# Antibody Fv edits against replication protein RepA

The target is replication protein RepA from a Candidatus Aenigmatarchaeota archaeon.

Target sequence: MPETLEGFVSPRRLPSIGRRVSEIGKGDVRVRLLGTVIDRKDNVIVIDDGTGKINVTFEEPVNFDANRLVRVFGRAIPMEEGFEIQGEVIQDMKDLDLDLYRKVNELEKANV

Starting Fv, numbered sequentially along each chain: VH: EVQLVESGGGLVQPGGSLRLSCAASEFTISNYYMSWVRQAPGKGLEWVSVIYRSGSTYYADSVKGRFTISRDNSKNTLYLQMNSLRAEDTGVYYCARIFSLRYLYWGQGTLVTVSS VL: DIQMTQSPSSLSASVGDRVTITCQASQDIYNFLNWYQQKPGKAPKLLIFDTDYLKTGVPSRFSASGSGTDFTFTISSLQPEDIATYYCHQNLYYRNTFGQGTRLEIK

Predicted structure:
């Protein structure tokens, strides 16, 4: 049992990969997405990040209505066309500077 | 509370057919991924089939081409059509609601016995 | 398919004993390993997911650890109600598979 510390490290976890909706591919297992909630019904939300729309299904209904900027961590599920996300974590990102966030992510990809 | 109730099990001869049902309550079945898992007498658990929220279906190799998973959203019911049954298909069949490929809610199971 | 091998196949222990069950995957499954409990005549029940996270409502005497291919499940102080068969389960992809099970009995 690992000790509980601030920022404790779990061994050999598959880290989430930052993706825009259009970038999700069949090799992805866990992803993180940033986008605006554009619809919600029961345990499903629809997120639009400007590159596409994607359904995110949660284990139980979530309390995030339309127009909320959220970040979602979850398992990418391949379908006949595109993907769906089984959302494990959702975060309210209401004060995020979206342009800065995107710029940081692009610089991280370029620096490998 | 989430409940899953299987029915339709019974004794059937090899080569026969059987249709299992799983009535869901307290949730809308089409919003979730649903699965069938079986357990031969005295043996372990074996995944059989899954239907995704989208309607896509997948099967274990041992049943592919013989079994069909489906749902009737107006009845909030999951089905497993089993054709060309074999002795090795004998077991308790559970329906389950899954999330992230984990089995969170299970029915109590229905027994299928394939014997002459 | 990913084969999951549990050890031991069965074991008998006294109330209060520490019980340990191991599970080995035929390939790296990272942390995609879960543990289920099945009491006699009942459906299985999820206890632990993603290697070491206890599902809500599961007693703290249950714990687990591991990574990659080698995983361990522990009951710190065995209780009479813990009589069951325990299964490890990989969910790395849709062809999910279970270990053969470990039958636990109380002496």
């Amino acid at each position: 049992m690992p000790e509980t510390l601030e920022g404790f490290v779990s061994p050999r976890r598959l880290p989430s990969i930052g993706r825009r909706v259009s970038e999700i591919g069949k090799g992805d297992v866990r992803v993180r997405l940033l986008g605006t909630v554009i619809d919600r019904k029961d345990n499903v939300i629809v997120i639009d990040d400007g590159t596409g729309k994607i359904n995110v299904t949660f284990e139980e209904p979530v309390n995030f209505d339309a127009n909320r900027l959220v970040r979602v961590f979850g398992r990418a599920i391949p379908m006949e066309e595109g993907f769906e996300i089984q959302g494990e974590v959702i975060q309210d990102m209401k004060d995020l500077d979206l342009d800065l966030y995107r710029k940081v992510n692009e610089l991280e990809k370029a620096n490998v | 509370e989430v409940q899953l109730v299987e029915s339709g099990g019974g004794l059937v001869q090899p080569g026969g057919s059987l249709r299992l049902s799983c009535a869901a309550s307290e949730f809308t079945i089409s919003n979730y991924y649903m699965s069938w898992v079986r357990q031969a007498p005295g043996k372990g658990l074996e995944w059989v089939s899954v239907i995704y929220r989208s309607g896509s279906t997948y099967y274990a190799d041992s049943v592919k081409g013989r079994f069909t998973i489906s749902r009737d959203n107006s009845k909030n019911t999951l089905y497993l059509q089993m054709n060309s049954l074999r002795a090795e298909d004998t077991g308790v069949y559970y329906c389950a609601r899954i999330f992230s490929l984990r089995y969170l809610y299970w029915g109590q199971g229905t027994l299928v016995t394939v014997s002459s | 398919d990913i084969q999951m091998t549990q050890s031991p196949s069965s074991l008998s222990a006294s109330v209060g004993d520490r019980v340990t069950i191991t599970c080995q995957a035929s390939q790296d499954i990272y942390n995609f390993l879960n543990w289920y409990q099945q009491k006699p005549g009942k459906a299985p029940k999820l206890l632990i997911f993603d290697t070491d996270y206890l599902k809500t409502g599961v007693p703290s005497r249950f714990s687990a650890s591991g990574s990659g291919t080698d995983f361990t499940f522990t009951i710190s102080s065995l209780q009479p109600e813990d009589i069951a068969t325990y299964y490890c389960h990989q969910n790395l992809y849709y062809r999910n598979t279970f270990g053969q099970g470990t039958r636990l009995e109380i002496k």

All structures and effects on binding described here come from computation, and none has been measured.

## VH Y32->E

VH Y32, in CDR-H1, rests against target N43. The model suggests that glutamate here leaves affinity far lower than before. The complex cannot be placed reliably, so the new contacts are unknown. Losing the ring and bringing a negative charge near target E59 may both contribute. The starting Fv remains the working design.

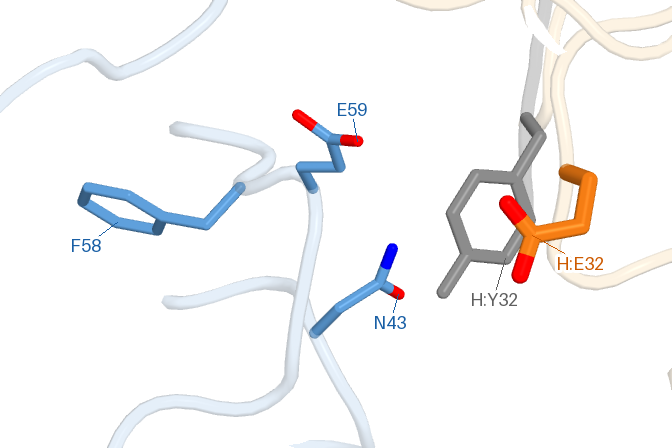
VH Y32->E beside target N43, F58 and E59, with the old side chain gray, the new one orange and target residues blue. These views use one predicted model apiece and draw its polar contacts as dashes; the text follows the consensus of the predictions, so the two can differ.

## VH Y32->M/VL Y53->F

This design replaces VH Y32, against target N43, and VL Y53 of CDR-L2, which lies along target R13 and hydrogen-bonds to it. Modelled in complex with the target, the variant seems a weaker binder. VH M32 only grazes target N43 and E59, while VL F53 keeps the packing but lacks the hydroxyl for the hydrogen bond. Either loss could be responsible, and neither edit is kept.

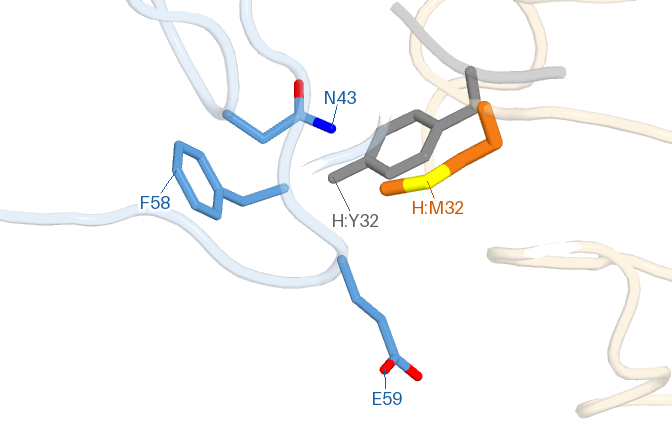
VH Y32->M with target N43, F58 and E59.

## VH S100->W/VH L101->E

In CDR-H3, VH S100 hydrogen-bonds to target R75 and E88 and, through its backbone, to Q86. VH L101 brushes target R75 and Q86. Against the working design, the computed outcome is essentially flat for binding.

VH W100 keeps the backbone bond and spreads over target R30, G74, R75, Q86 and E88, and VH E101 hydrogen-bonds to target Q86. These gains may be offset as VH R53 loses its links to target T57 and E84. The edits are set aside.

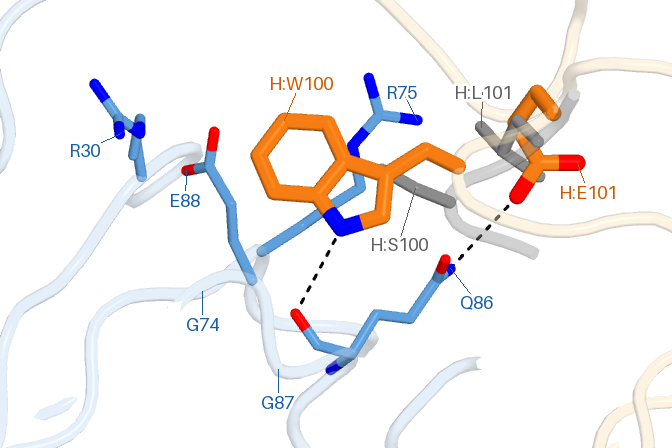
VH S100->W/VH L101->E with target R30, R75, Q86 and E88.

## VH F99->R/VL D50->W

VH F99, in CDR-H3, sits against target F58, E59 and Q86. VL D50, in CDR-L2, forms a salt bridge with target R30 but also lies near the like-charged E88. Given these edits, the model expects greatly diminished binding. No dependable structure emerges. Arginine may fit poorly in the ring's place, or tryptophan may crowd the interface while removing a salt bridge. Both edits are dropped.

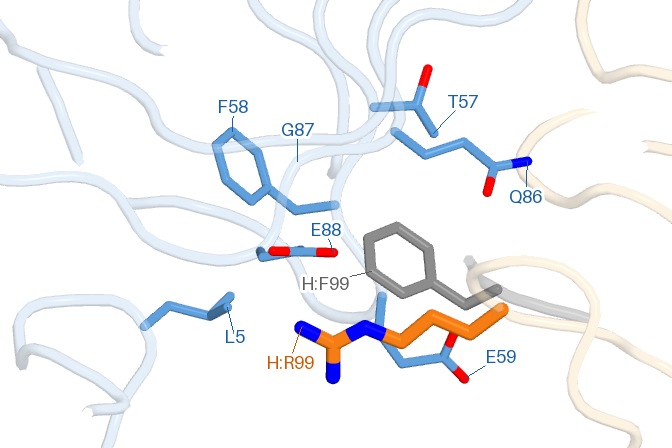
VH F99->R with target F58, E59, Q86 and E88.

## VL D52->L/VL Y93->W

VL D52, in CDR-L2, pairs with the charge of target R13, and VL Y93, in CDR-L3, scarcely reaches target R75. Once the edits are made, the predicted interaction is roughly preserved. Neither new side chain holds a lasting contact, and VL Y53 loses its hydrogen bond to target R13. These particular polar links therefore seem dispensable, perhaps because water can replace them. The working design is unchanged.

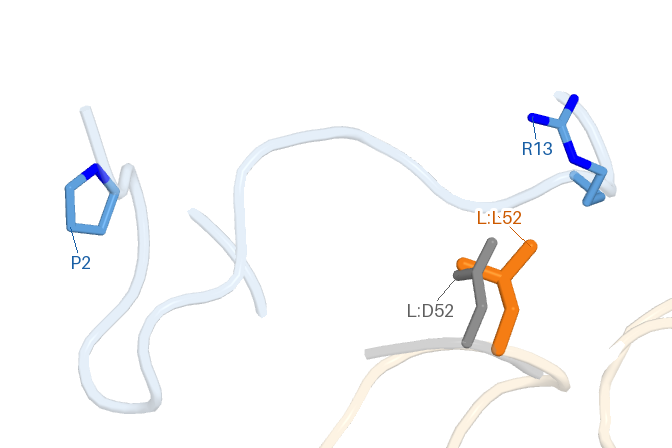
VL D52->L with target P2 and R13.

## VH F99->H/VL Y94->L

VH F99 contacts target F58, E59 and Q86, whereas VL Y94, in CDR-L3, has no stable partner on the target. The model suggests that this pair leaves affinity higher than before.

VH H99 retains the ring's packing and adds a hydrogen bond to the backbone of target G87. Elsewhere, VL K55 gains a salt bridge with target E59, although some contacts with target T57 and R75 lapse. VL L94 stays unengaged, making the polar ring of histidine the likelier contributor, though its effect is not isolated. Both edits enter the working design.

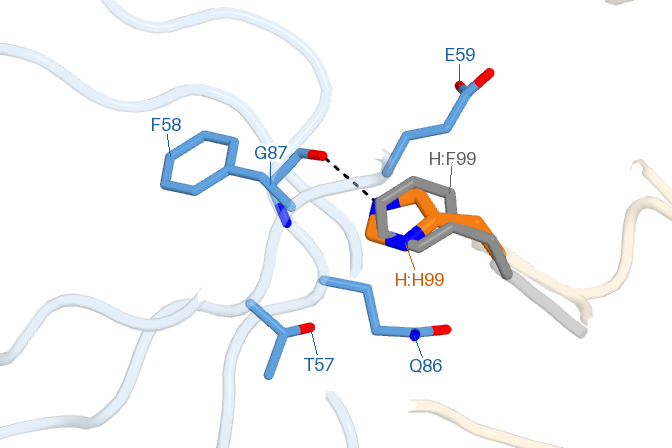
VH F99->H with target F58, E59, Q86 and G87.

## VH L104->M/VL N91->L

VH L104, in CDR-H3, leans on target E59, and the backbone of VL N91, in CDR-L3, hydrogen-bonds to target R75. The modelled variant appears to be a much weaker binder. VL L91 keeps the backbone bond, but VH M104 makes no sustained contact, and VH R97 and VH Y105 both release target E60. Either edit might disturb how the neighbouring loops support each other. Neither is retained.

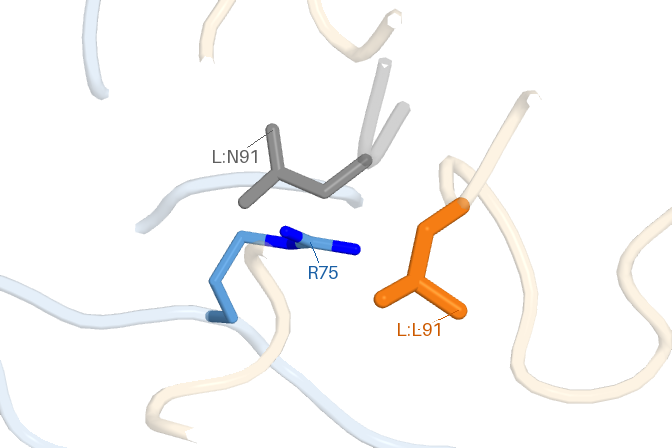
VL N91->L with target R75.

## VH S100->E

In the working design, VH S100 hydrogen-bonds to target E88 and, by its backbone, to Q86. The computed effect of glutamate is negative for binding. VH E100 preserves the backbone bond and presses against target R75 and E88, while VH L101 slips off target R75. Since the larger tryptophan is tolerated here in a paired design, repulsion from target E88 is a likelier cause than size. Serine stays.

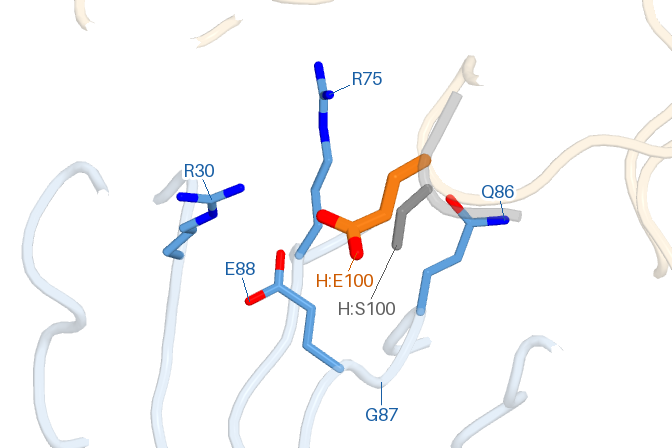
VH S100->E with target R30, R75, Q86 and E88.

## VH L101->F

VH L101 now lies against target R75. Given phenylalanine here, the model expects improved binding. The ring reaches both R75 and I77 of the target. Hydrogen bonds also shift: VH R53 regains target T57, and VH S100 switches from target E88 to R75. A broad aromatic face plausibly suits this surface, where an arginine adjoins a hydrophobic side chain. The edit is carried forward.

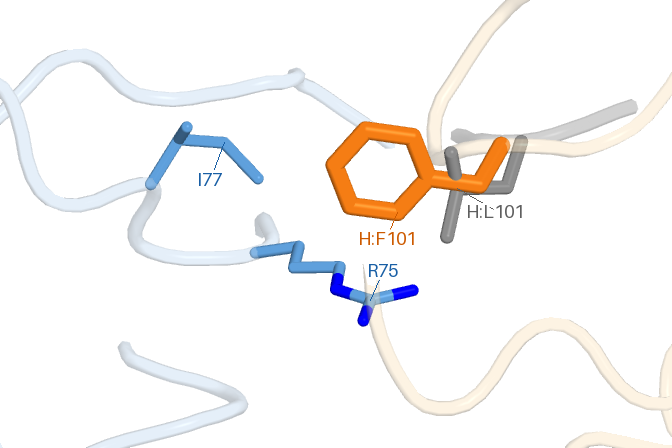
VH L101->F with target R75 and I77.

## VH Y33->F

VH Y33, in CDR-H1, hydrogen-bonds to target E84 and touches Q86. Once its hydroxyl is removed, the predicted interaction stays much as it was. VH F33 packs against target I77, E84 and Q86, and VH Y32 picks up target E59, so added packing may balance the lost hydrogen bond. The working design keeps tyrosine.

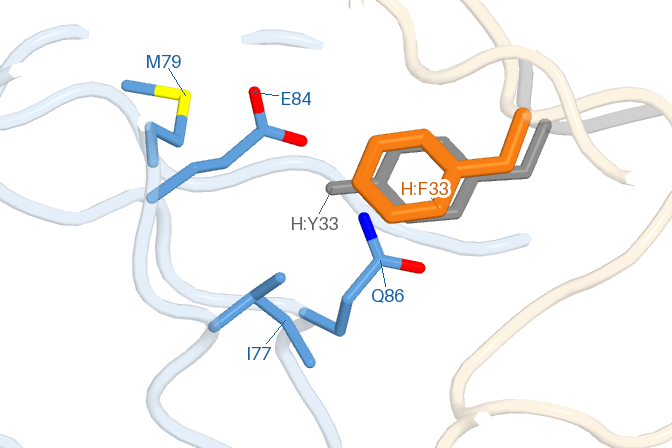
VH Y33->F with target I77, M79, E84 and Q86.

## VH L104->M/VL N31->D

VH L104 touches target E59. VL N31, in CDR-L1, lies against target R13, hydrogen-bonds to R30 and shares a backbone bond with R12. The model suggests that these edits raise affinity for the target.

VL D31 forms salt bridges with target R13 and R30 and a hydrogen bond to the backbone of L14. VH M104 packs as leucine did, while VH Y32 and VH R97 gain contacts with target E59. A carboxylate between two arginines is the most plausible source of the gain, although the edits are not tested separately. Methionine's tolerance here also points to VL N91->L as the earlier liability, albeit in a different background. Both edits join the working design.

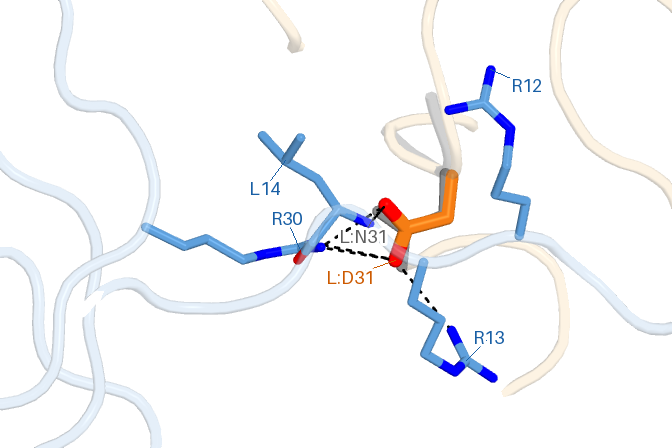
VL N31->D with target R12, R13, L14 and R30.

## VL D31->W/VL Y93->E

VL D31 bridges target R13 and R30, and VL Y93 only skims target R75. In the modelled complex, this variant seems to bind less well. VL W31 lies over target L14, P15 and R30 without the salt bridges, and VL D28 loses its own bridge to target R12. VL E93 remains peripheral, so lost charge pairing probably explains the decline. The edits are discarded.

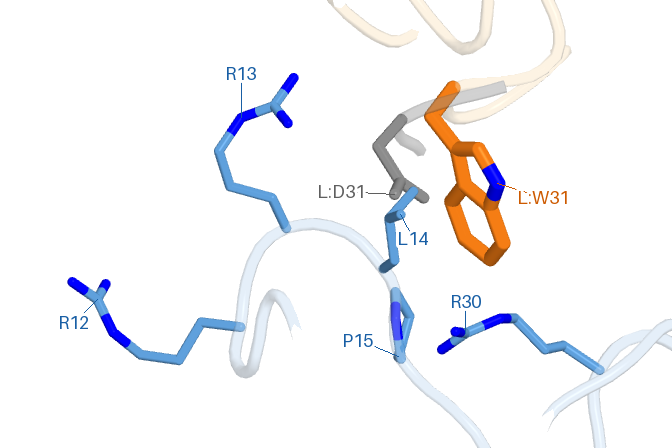
VL D31->W with target R13, L14, P15 and R30.

## VH N31->W/VH Y52->F

VH N31, in CDR-H1, hydrogen-bonds to target D42, bonds through its backbone to N43 and touches V44. VH Y52, in CDR-H2, covers target I77 and M79. Relative to the working design, the computed outcome is unfavourable for binding. VH F52 keeps the same partners, whereas VH W31 trades its hydrogen bonds for packing against target K41 and D42. That trade is the likelier cost, and neither edit is adopted.

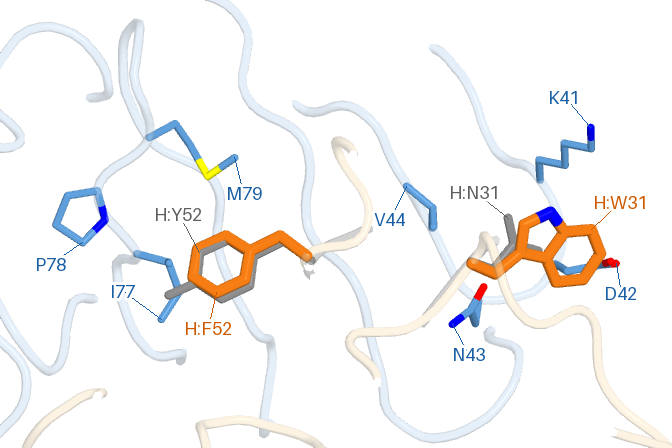
VH N31->W/VH Y52->F with target K41, D42, N43, I77 and M79.

## VH Y33->N/VL Y30->L

VH Y33 spans target I77, E84 and Q86 and hydrogen-bonds to E84. VL Y30, in CDR-L1, rests on target R12 and L14. With both replaced, the model expects sharply diminished binding.

VH N33 hardly reaches target E84 and Q86, and VL L30 has no persistent contact. The salt bridges from VH R53 to target E84 and from VL D28 to target R12 also disappear. The smaller side chains probably cannot fill the space the rings occupied. Both tyrosines stay.

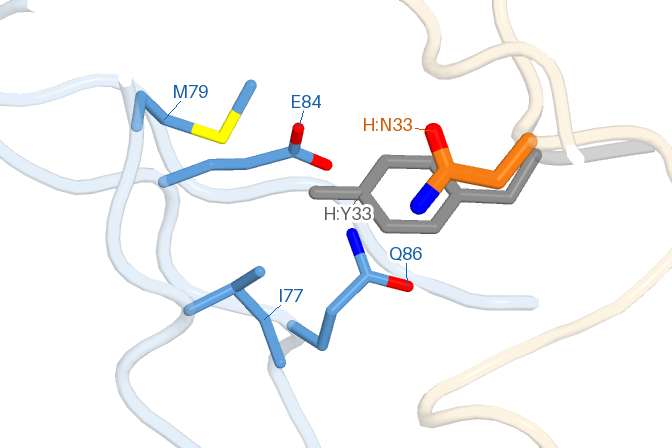
VH Y33->N with target I77, M79, E84 and Q86.

## VL Y30->K/VL T51->A

VL Y30 contacts target R12 and L14, and VL T51, in CDR-L2, touches target P11. Once these edits are made, the interaction is predicted to hold at about the same strength.

VL K30 still reaches target L14, but VL A51 loses contact, and salt bridges from VL D28 and VL D31 to target R12 and R13 lapse. The contacts do not explain why this costs so little. The ring at VL 30 appears replaceable, hinting that VH Y33->N mattered more in the preceding design. Neither edit is kept.

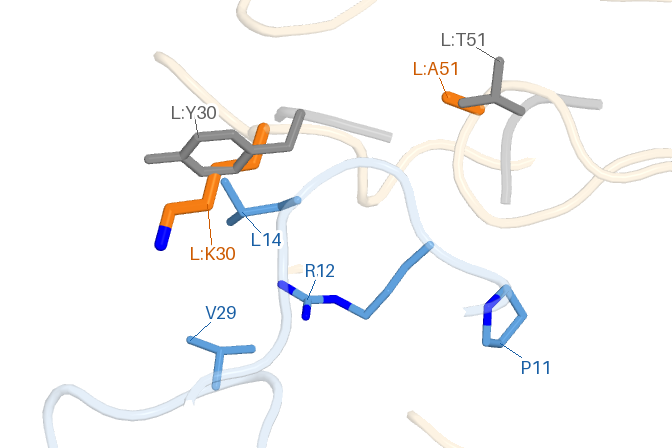
VL Y30->K/VL T51->A with target P11, R12, L14 and V29.

## The final design and what the target favours

The best design carries VH F99->H/VH L101->F/VH L104->M/VL N31->D/VL Y94->L and is predicted to bind far better than the starting Fv, with a confidently modelled interface.

Final sequence: VH: EVQLVESGGGLVQPGGSLRLSCAASEFTISNYYMSWVRQAPGKGLEWVSVIYRSGSTYYADSVKGRFTISRDNSKNTLYLQMNSLRAEDTGVYYCARIHSFRYMYWGQGTLVTVSS VL: DIQMTQSPSSLSASVGDRVTITCQASQDIYDFLNWYQQKPGKAPKLLIFDTDYLKTGVPSRFSASGSGTDFTFTISSLQPEDIATYYCHQNLYLRNTFGQGTRLEIK

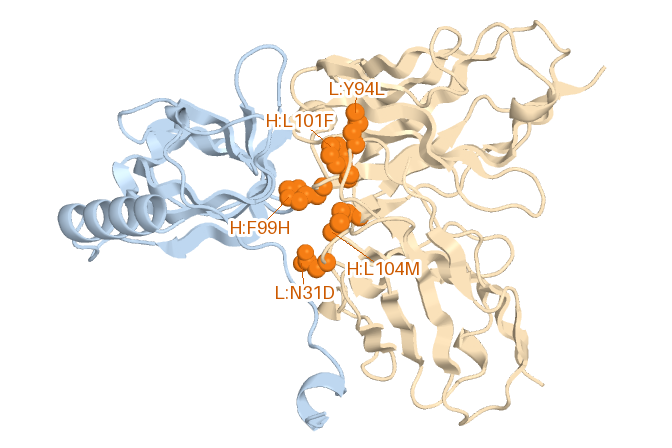
The final complex, with the target pale blue, the binder pale orange and side chains that differ from the start as orange spheres.

On the target's strands, the predictions favour rings from VH: histidine at 99 to combine packing with a bond to the target G87 backbone, phenylalanine at 101 across target R75 and I77, and tyrosine or phenylalanine at 33 over target E84 and Q86. Beside target D42 and N43, they favour keeping the hydrogen-bonding VH N31 and the aromatic VH Y32. Complementary charges complete the modelled interface, with VL D31 and VL D50 facing target R13 and R30, and the unedited VH R53, R97 and R102 meeting target glutamates.

The predictions disfavour glutamate at VH 32 or VH 100, both near acidic target residues. Paired edits argue, less certainly, against tryptophan at position 31 of either chain, a small side chain at VH 33, leucine at VL 91, and arginine at VH 99 together with tryptophan at VL 50. VL 51 and VL 52 appear more permissive. Overall, the model prefers edits that preserve existing packing while adding a well-matched hydrogen bond, charge or aromatic face.